Engineer: The target is the intracellular proteinase inhibitor BsuPI domain-containing protein from a Euryarchaeota archaeon: MLLVLPTLQGPDRVDPRRGHLVVEMDRTTYGIGELVRFSLYNGKGDAIFLACSAPWVVSRAIEGEWRWVEDHPCEGGAIPLESGATYAASWRSETQNASASLVPVEPGYYRLDVIAFPCPETWDGCRFVDLPAFFWIR

The starting binder is a nanobody: EVQLVESGGGLVQAGGSLRLSCVASGITSGSYVMAWYRQPPGNERDWVATIFKDMAKYADSVKGRFTVSRDNAKNTLYLQMNSLEPEDTATYYCWDHMKYIWGQGTLVTVSS

The two are predicted to dock like this:
Amino acid sequence: MLLVLPTLQGPDRVDPRRGHLVVEMDRTTYGIGELVRFSLYNGKGDAIFLACSAPWVVSRAIEGEWRWVEDHPCEGGAIPLESGATYAASWRSETQNASASLVPVEPGYYRLDVIAFPCPETWDGCRFVDLPAFFWIR
Amino acid sequence: EVQLVESGGGLVQAGGSLRLSCVASGITSGSYVMAWYRQPPGNERDWVATIFKDMAKYADSVKGRFTVSRDNAKNTLYLQMNSLEPEDTATYYCWDHMKYIWGQGTLVTVSS
């Protein structure tokens, strides 16, 4: 005879991010020029690798296409992100104008992509993994 | 519509060099994730190199011989291929990872 055990509550609570790579934004809507904070949580069982210190890009939706807005330097070597670890970063939503001055970006619909290599030590045949999150600036 | 157009392929003697170009049309410049792949005759498409911002990574078979670069002002991705070997014979494709589009390819033939 098989016993059917009831679902346990409390100490058996499951992190909904377990088994997943999760990009989280601190908000879904930001004011013009506001700091955009985000993180990548590695809920998978194995390490993943971030290509550099700023492994992300930001794009704006313009006329049905994603157009790149900001390019932070990609410095350092690959950074391991162990199982259960979090990478956190922020973007000051500014860009350079024609005079190389920083100005707030345009209001609109935005996409932040965190880029990872899932391969542990070799990149031969290894493809980028693109981890998007979407937000508004208004 | 965004299109990627490769050029610079051709016939070259072993030990020679070629520079491939991939020009993006219909899009403003940006620092996208872009890559080169190649398909040898009768084989599957193999990864060659990826550029992400100012960092590049290479397949072991081309490391030290090939260099990927880009000129964002011209929306152009380059592949400088040096010390070419007959095994480098393939159709070379560029890939825009952010838009999930391929170019049409440019044939490189390396003779003995």

Where does it sit?

Analyst: Across target strands and loops rich in aromatic residues. Binder CDR2 meets target A51, P55, C74, I115 and nearby backbone, while CDR1 reaches target W68 and CDR3 reaches target F128. Numbering is sequential along each chain, not an antibody scheme. Every structure and every gain, loss or tie here is a computational estimate, not a measurement.

Engineer: Would S29→P/S31→T/F52→E/W95→Y be preferred over the starting design?

Analyst: No, predicted binding is far worse, with no reliable pose. Binder F52 in CDR2 lies against target A51, P55, C74 and I115, a nonpolar patch that probably suits glutamate poorly. The other mutated positions have little contact, but could share the blame.

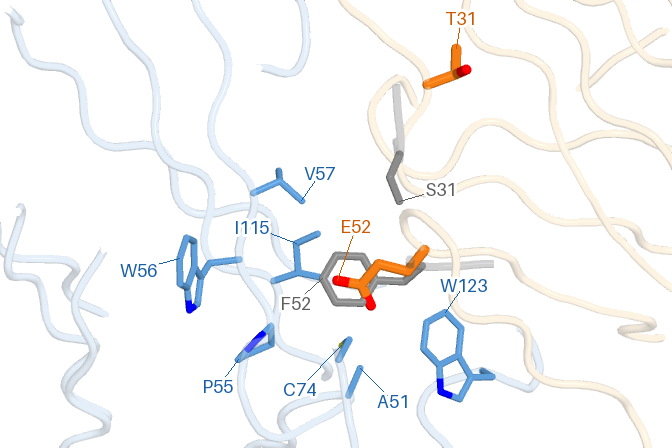
F52→E and S31→T near target P55, C74 and I115, with old side chains gray, new ones orange and target residues blue. Dashes in these pictures mark polar contacts in a single prediction; the text follows the consensus of the predictions, so the two can differ.

Engineer: Assess whether S29→E/F52→T/K53→E/A59→V damages predicted binding.

Analyst: It does, severely, and the pose becomes uncertain. Besides losing the F52 ring, this candidate replaces binder K53, which hydrogen-bonds to the backbone of target A54, W56 and H72. Glutamate cannot donate those bonds, though no single mutation is isolated.

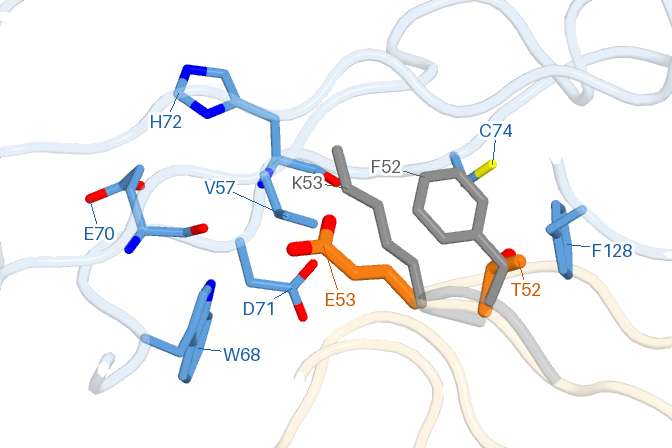
F52→T and K53→E laid onto the earlier pose, near target V57, E70, H72 and C74.

Engineer: Is predicted binding gained or reduced with D54→E?

Analyst: Reduced, and the model cannot place the binder reliably. Binder D54 in CDR2 hydrogen-bonds to the target C74 backbone. Glutamate keeps the charge but is longer, so reach may matter here.

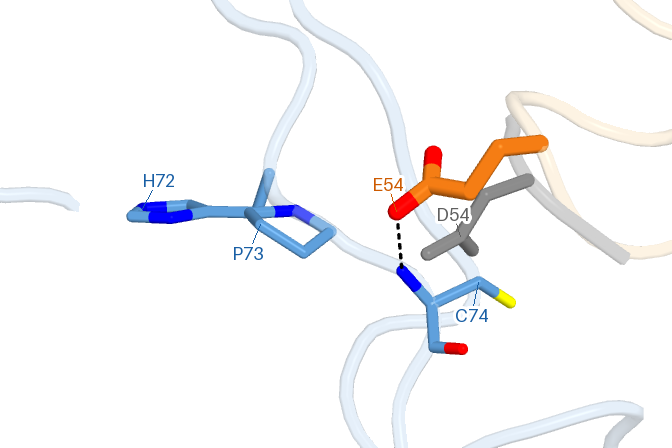
D54→E beside target H72, P73 and C74.

Engineer: Should T28→N/S31→T/Y32→F/F52→Y be considered a gain-of-binding candidate?

Analyst: No, the predicted loss is large, with no dependable pose. Binder Y32 in CDR1, resting against target W68, loses a hydroxyl, while F52 gains one. That polar group may be unwelcome in its nonpolar patch, but the mutations cannot be separated.

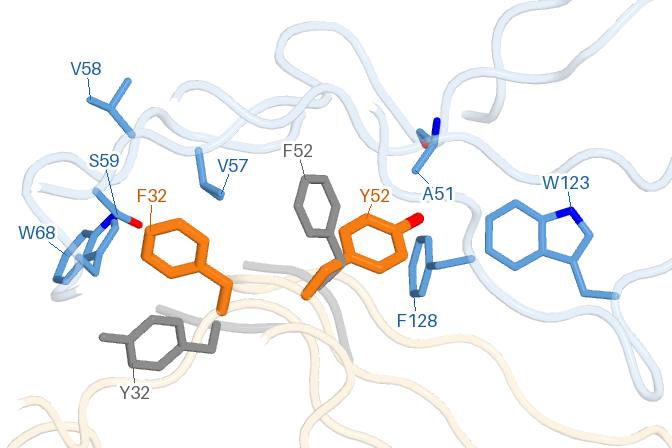
F52→Y and Y32→F laid onto the earlier pose, near target A51, V57 and W68.

Engineer: Would Y32→P/M98→L be preferred over the starting design?

Analyst: Yes, it is predicted to bind better and becomes the best design so far. Binder P32 keeps target W68 and adds V57, and its ring may stiffen CDR1. In CDR3, L98 only grazes the target, as methionine did. Binder K53 trades its bond to target A54 for a salt bridge with target E70. Neither mutation earns the credit alone.

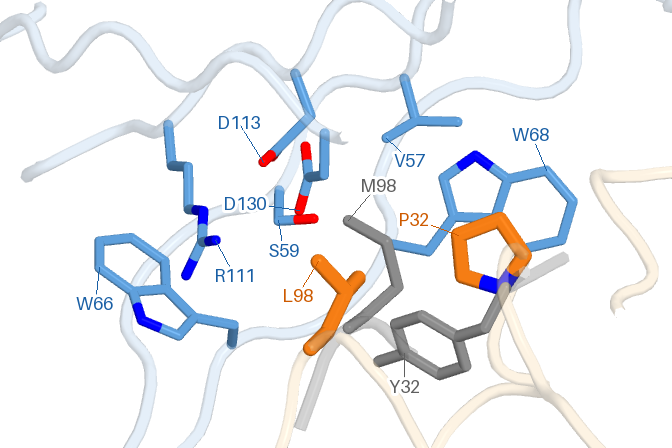
Y32→P and M98→L near target V57, W66, W68 and D113.

Engineer: Assess whether F52→S damages predicted binding.

Analyst: It does, heavily, leaving no trustworthy pose. Binder F52 now also contacts target W56 and V57, and serine is too small and polar to cover that surface. This lone mutation suggests the ring is an anchor.

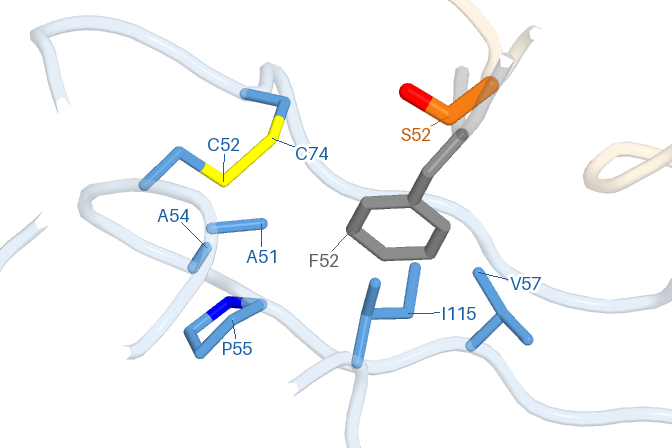
F52→S among target A51, P55, V57, C74 and I115.

Engineer: Is predicted binding gained or reduced with K57→W?

Analyst: Neither; it is about unchanged, so lysine stays. Binder K57 in CDR2 touches target F117 and forms a salt bridge with target E121. Tryptophan keeps F117 and adds target A51, perhaps just offsetting the lost charge pair.

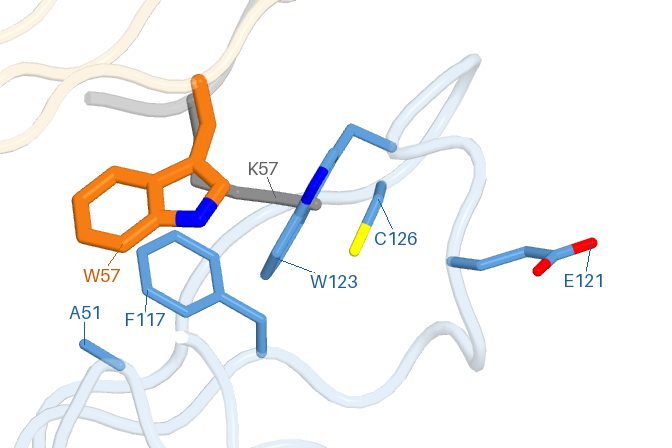
K57→W near target A51, F117 and E121.

Engineer: Should K53→W/D54→V be considered a gain-of-binding candidate?

Analyst: No, predicted binding drops sharply and no convincing pose emerges. Tryptophan cannot reproduce binder K53's bonds to the target W56 and H72 backbone together with its E70 salt bridge. D54 by now only brushes target C74, so losing lysine is the likelier cause.

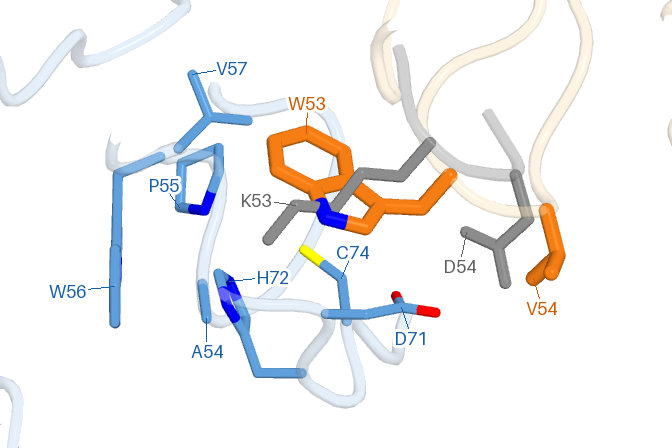
K53→W and D54→V near target W56, H72 and C74.

Engineer: Would D54→N/K57→F be preferred over the best design so far?

Analyst: Yes, predicted binding improves, and both mutations carry forward. Binder N54, aspartate's size but uncharged, restores the hydrogen bond to the target C74 backbone. F57 gives up the salt bridge but nestles against target A51, F117 and W123. Binder framework W47 also gains target F117 and W123. Either mutation could be responsible.

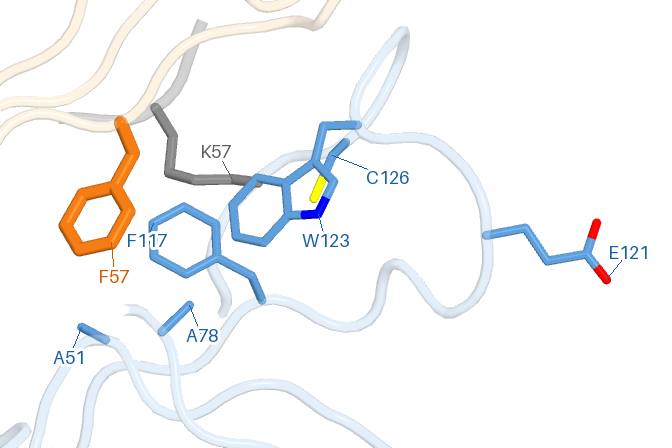
K57→F near target A51, F117, E121 and W123.

Engineer: Assess whether G30→S/P32→E damages predicted binding.

Analyst: It does, by a wide margin. Binder E32 keeps target W68 but loses V57, and S30 loses glycine's faint touch on W68. Exchanging a rigid nonpolar ring for a flexible charge on this hydrophobic surface is a plausible cause.

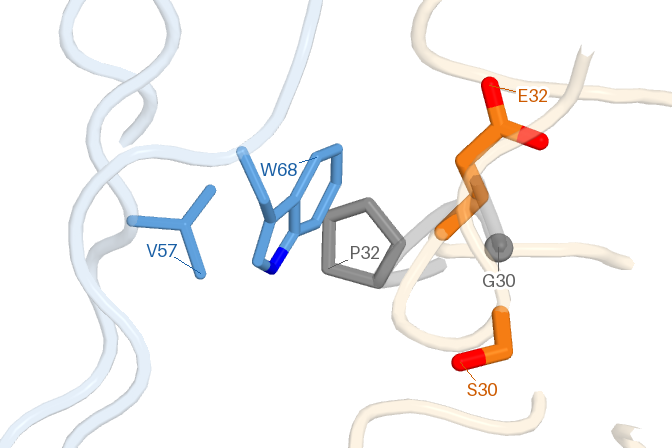
P32→E and G30→S beside target V57 and W68.

Engineer: Is predicted binding gained or reduced with N54→V/Y58→W?

Analyst: Reduced. Valine's side chain cannot hydrogen-bond, and binder position 54 keeps only a glancing contact with target C74. Binder position 58 skims target W123 with either ring, so the missing bond seems the likelier explanation.

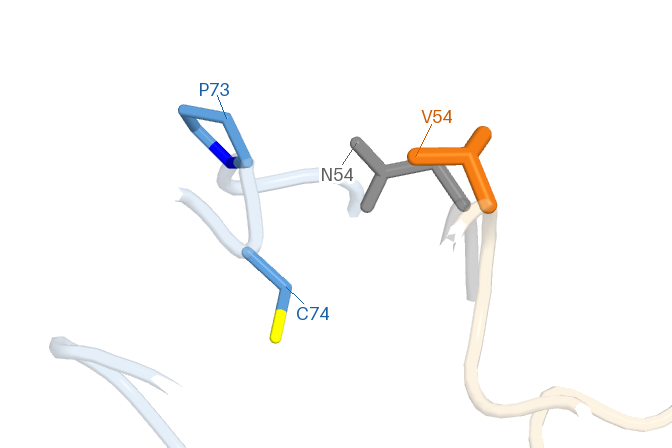
N54→V beside target P73 and C74.

Engineer: Should L98→Y/Y100→L in CDR3 be considered a gain-of-binding candidate?

Analyst: No, it is predicted to lose binding. Binder L98 has settled against target W66, R67 and W68. Tyrosine leaves them to hydrogen-bond with target D113, apparently a poor exchange. Binder position 100 has no steady contact either way, though an indirect effect is possible.

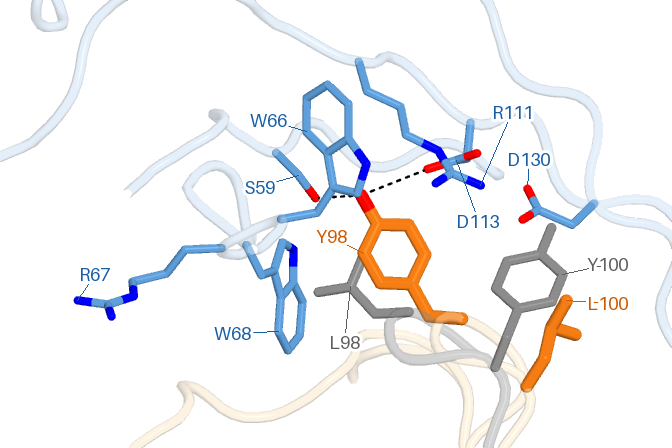
L98→Y and Y100→L near target W66, W68 and D113.

Engineer: Would F57→W/H97→Y be preferred over the best design so far?

Analyst: No, the prediction favors the existing design. Binder W57 swaps target W123 for F128, while Y97 in CDR3 keeps target F128 but loses histidine's contact with D130. Both rings are bigger and may fit less well, but their effects are entangled.

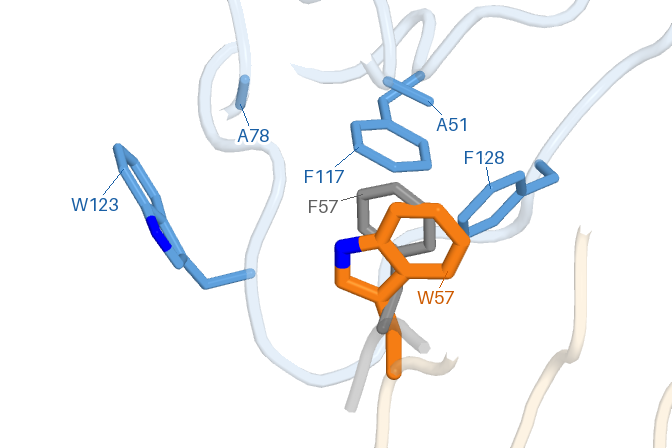
F57→W near target A51, F117, W123 and F128.

Engineer: Assess whether G30→S/F57→I damages predicted binding.

Analyst: It does. Binder I57 keeps target F117 and W123 but loses A51, suggesting that a flat ring spans this patch better. S30 grazes target W68 much as glycine does, but could still alter the loop.

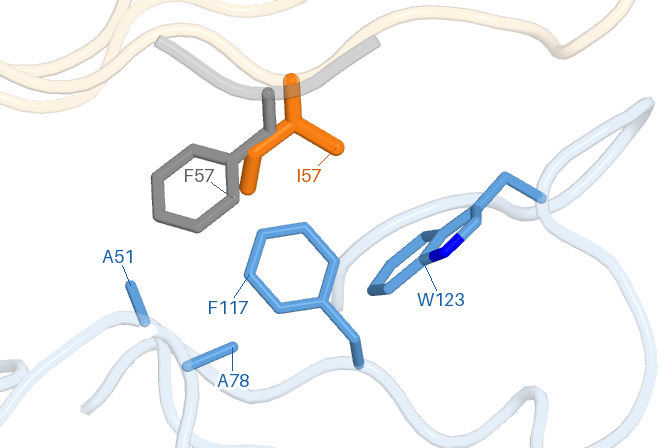
F57→I near target A51, F117 and W123.

Engineer: Is predicted binding gained or reduced with G30→P/S31→R/M55→A/H97→F?

Analyst: Gained, making this the best design so far. Binder P30 sits firmly against target W68, and F97 adds target D113 and I115 to histidine's F128 and D130. R31 remains marginal, A55 keeps target C74, and binder K99 gains a salt bridge with target E65. Fuller packing probably helps, though the credit cannot be divided.

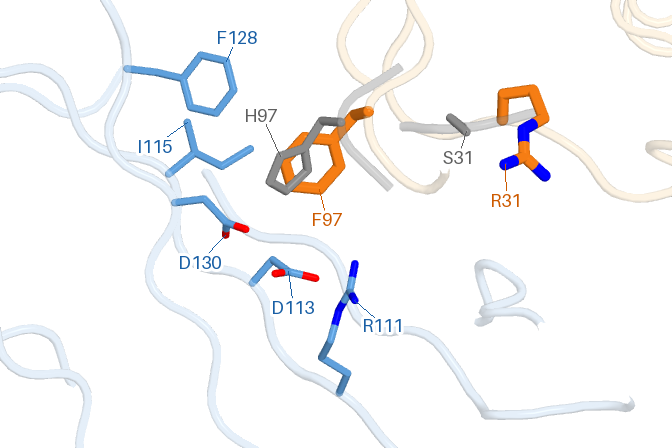
H97→F and S31→R, with target D113, I115, F128 and D130.

Engineer: Should P30→W be considered a gain-of-binding candidate?

Analyst: No, predicted binding falls. Despite its size, tryptophan makes only slight contact with target W68, and binder W95 loses target F128. Proline's compact shape or backbone restraint seems more useful here than bulk.

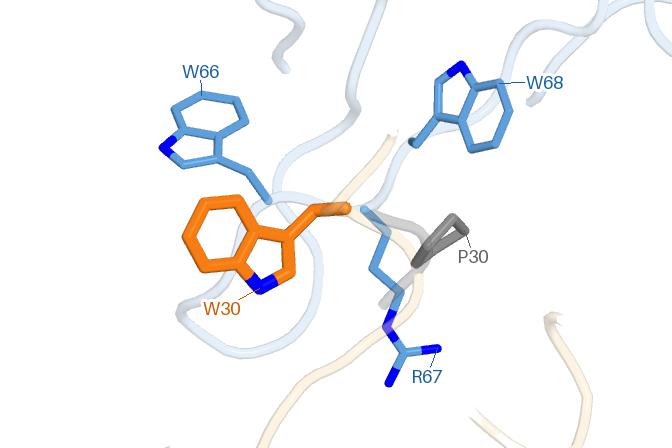
P30→W near target W66, R67 and W68, with the old binder laid onto the new pose.

Engineer: Would V33→K/F97→T be preferred over the best design so far?

Analyst: No, predicted binding is much worse. Binder K33 in CDR1 reaches target I115 and F128 and forms a salt bridge with target D130. T97 hydrogen-bonds to D130 but gives up the ring's broad contact. The new polar bonds may not repay that loss, or the cost of placing a charge among nonpolar residues.

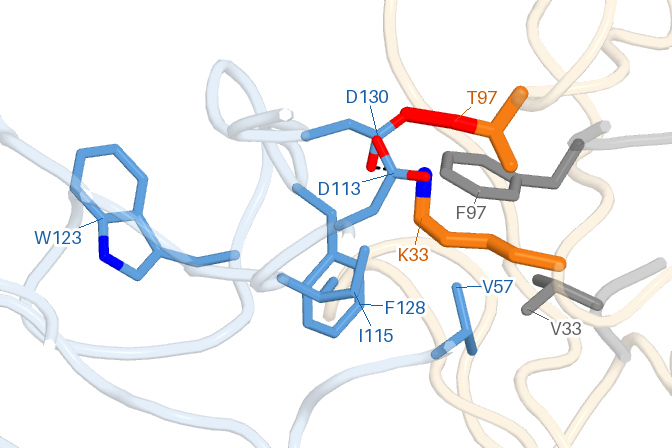
F97→T and V33→K near target I115, F128 and D130.

Engineer: Assess whether V33→M damages predicted binding.

Analyst: It doesn't; predicted binding improves, and the mutation is kept. Binder V33 only skims target V57 and W123, whereas methionine lies against target W123 and F128. Its longer, uncharged side chain probably fills space that valine leaves open.

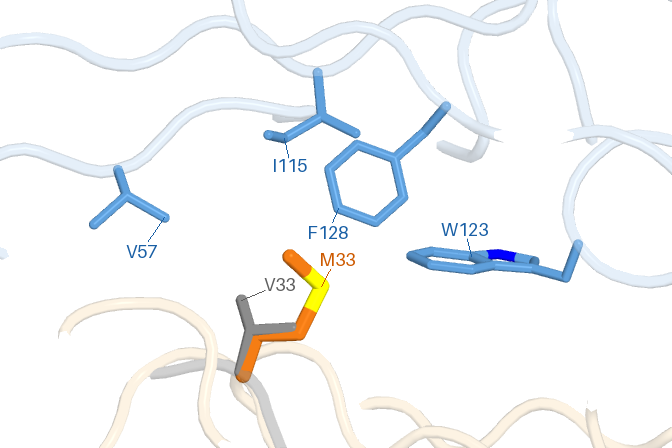
V33→M near target V57, W123 and F128.

Engineer: Which design is best overall?

Analyst: That last candidate, predicted to bind far better than the start, with a confidently modelled interface. It carries G30→P/S31→R/Y32→P/V33→M/D54→N/M55→A/K57→F/H97→F/M98→L.

Its sequence is: EVQLVESGGGLVQAGGSLRLSCVASGITSPRPMMAWYRQPPGNERDWVATIFKNAAFYADSVKGRFTVSRDNAKNTLYLQMNSLEPEDTATYYCWDFLKYIWGQGTLVTVSS

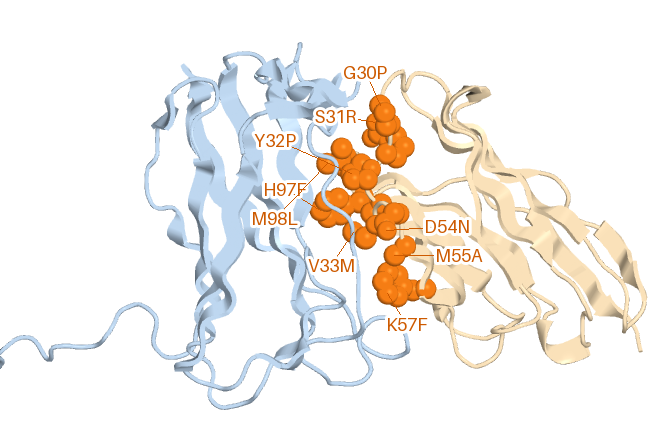
The final complex, with the target pale blue, the binder pale orange and side chains that differ from the start as orange spheres.

Engineer: What does this target want from a binder?

Analyst: The predictions favor a CDR2 core of phenylalanine at 52 on the nonpolar patch around target P55 and I115, lysine at 53 for target backbone and E70, and a short polar residue at 54, such as asparagine, for the target C74 backbone. Around that, they favor nonpolar cover for the target's aromatics: binder P30 and P32 at target W68, M33 and F57 at W123, F97 at F128, and L98 at W66. Single mutations support F52, P30 and M33, while most other preferences rest on combined changes.

They disfavor replacing binder F52 or K53, lengthening 54, putting bulk at 30, adding charge at 32 or 33, and trading broad packing in CDR3 for a hydrogen bond.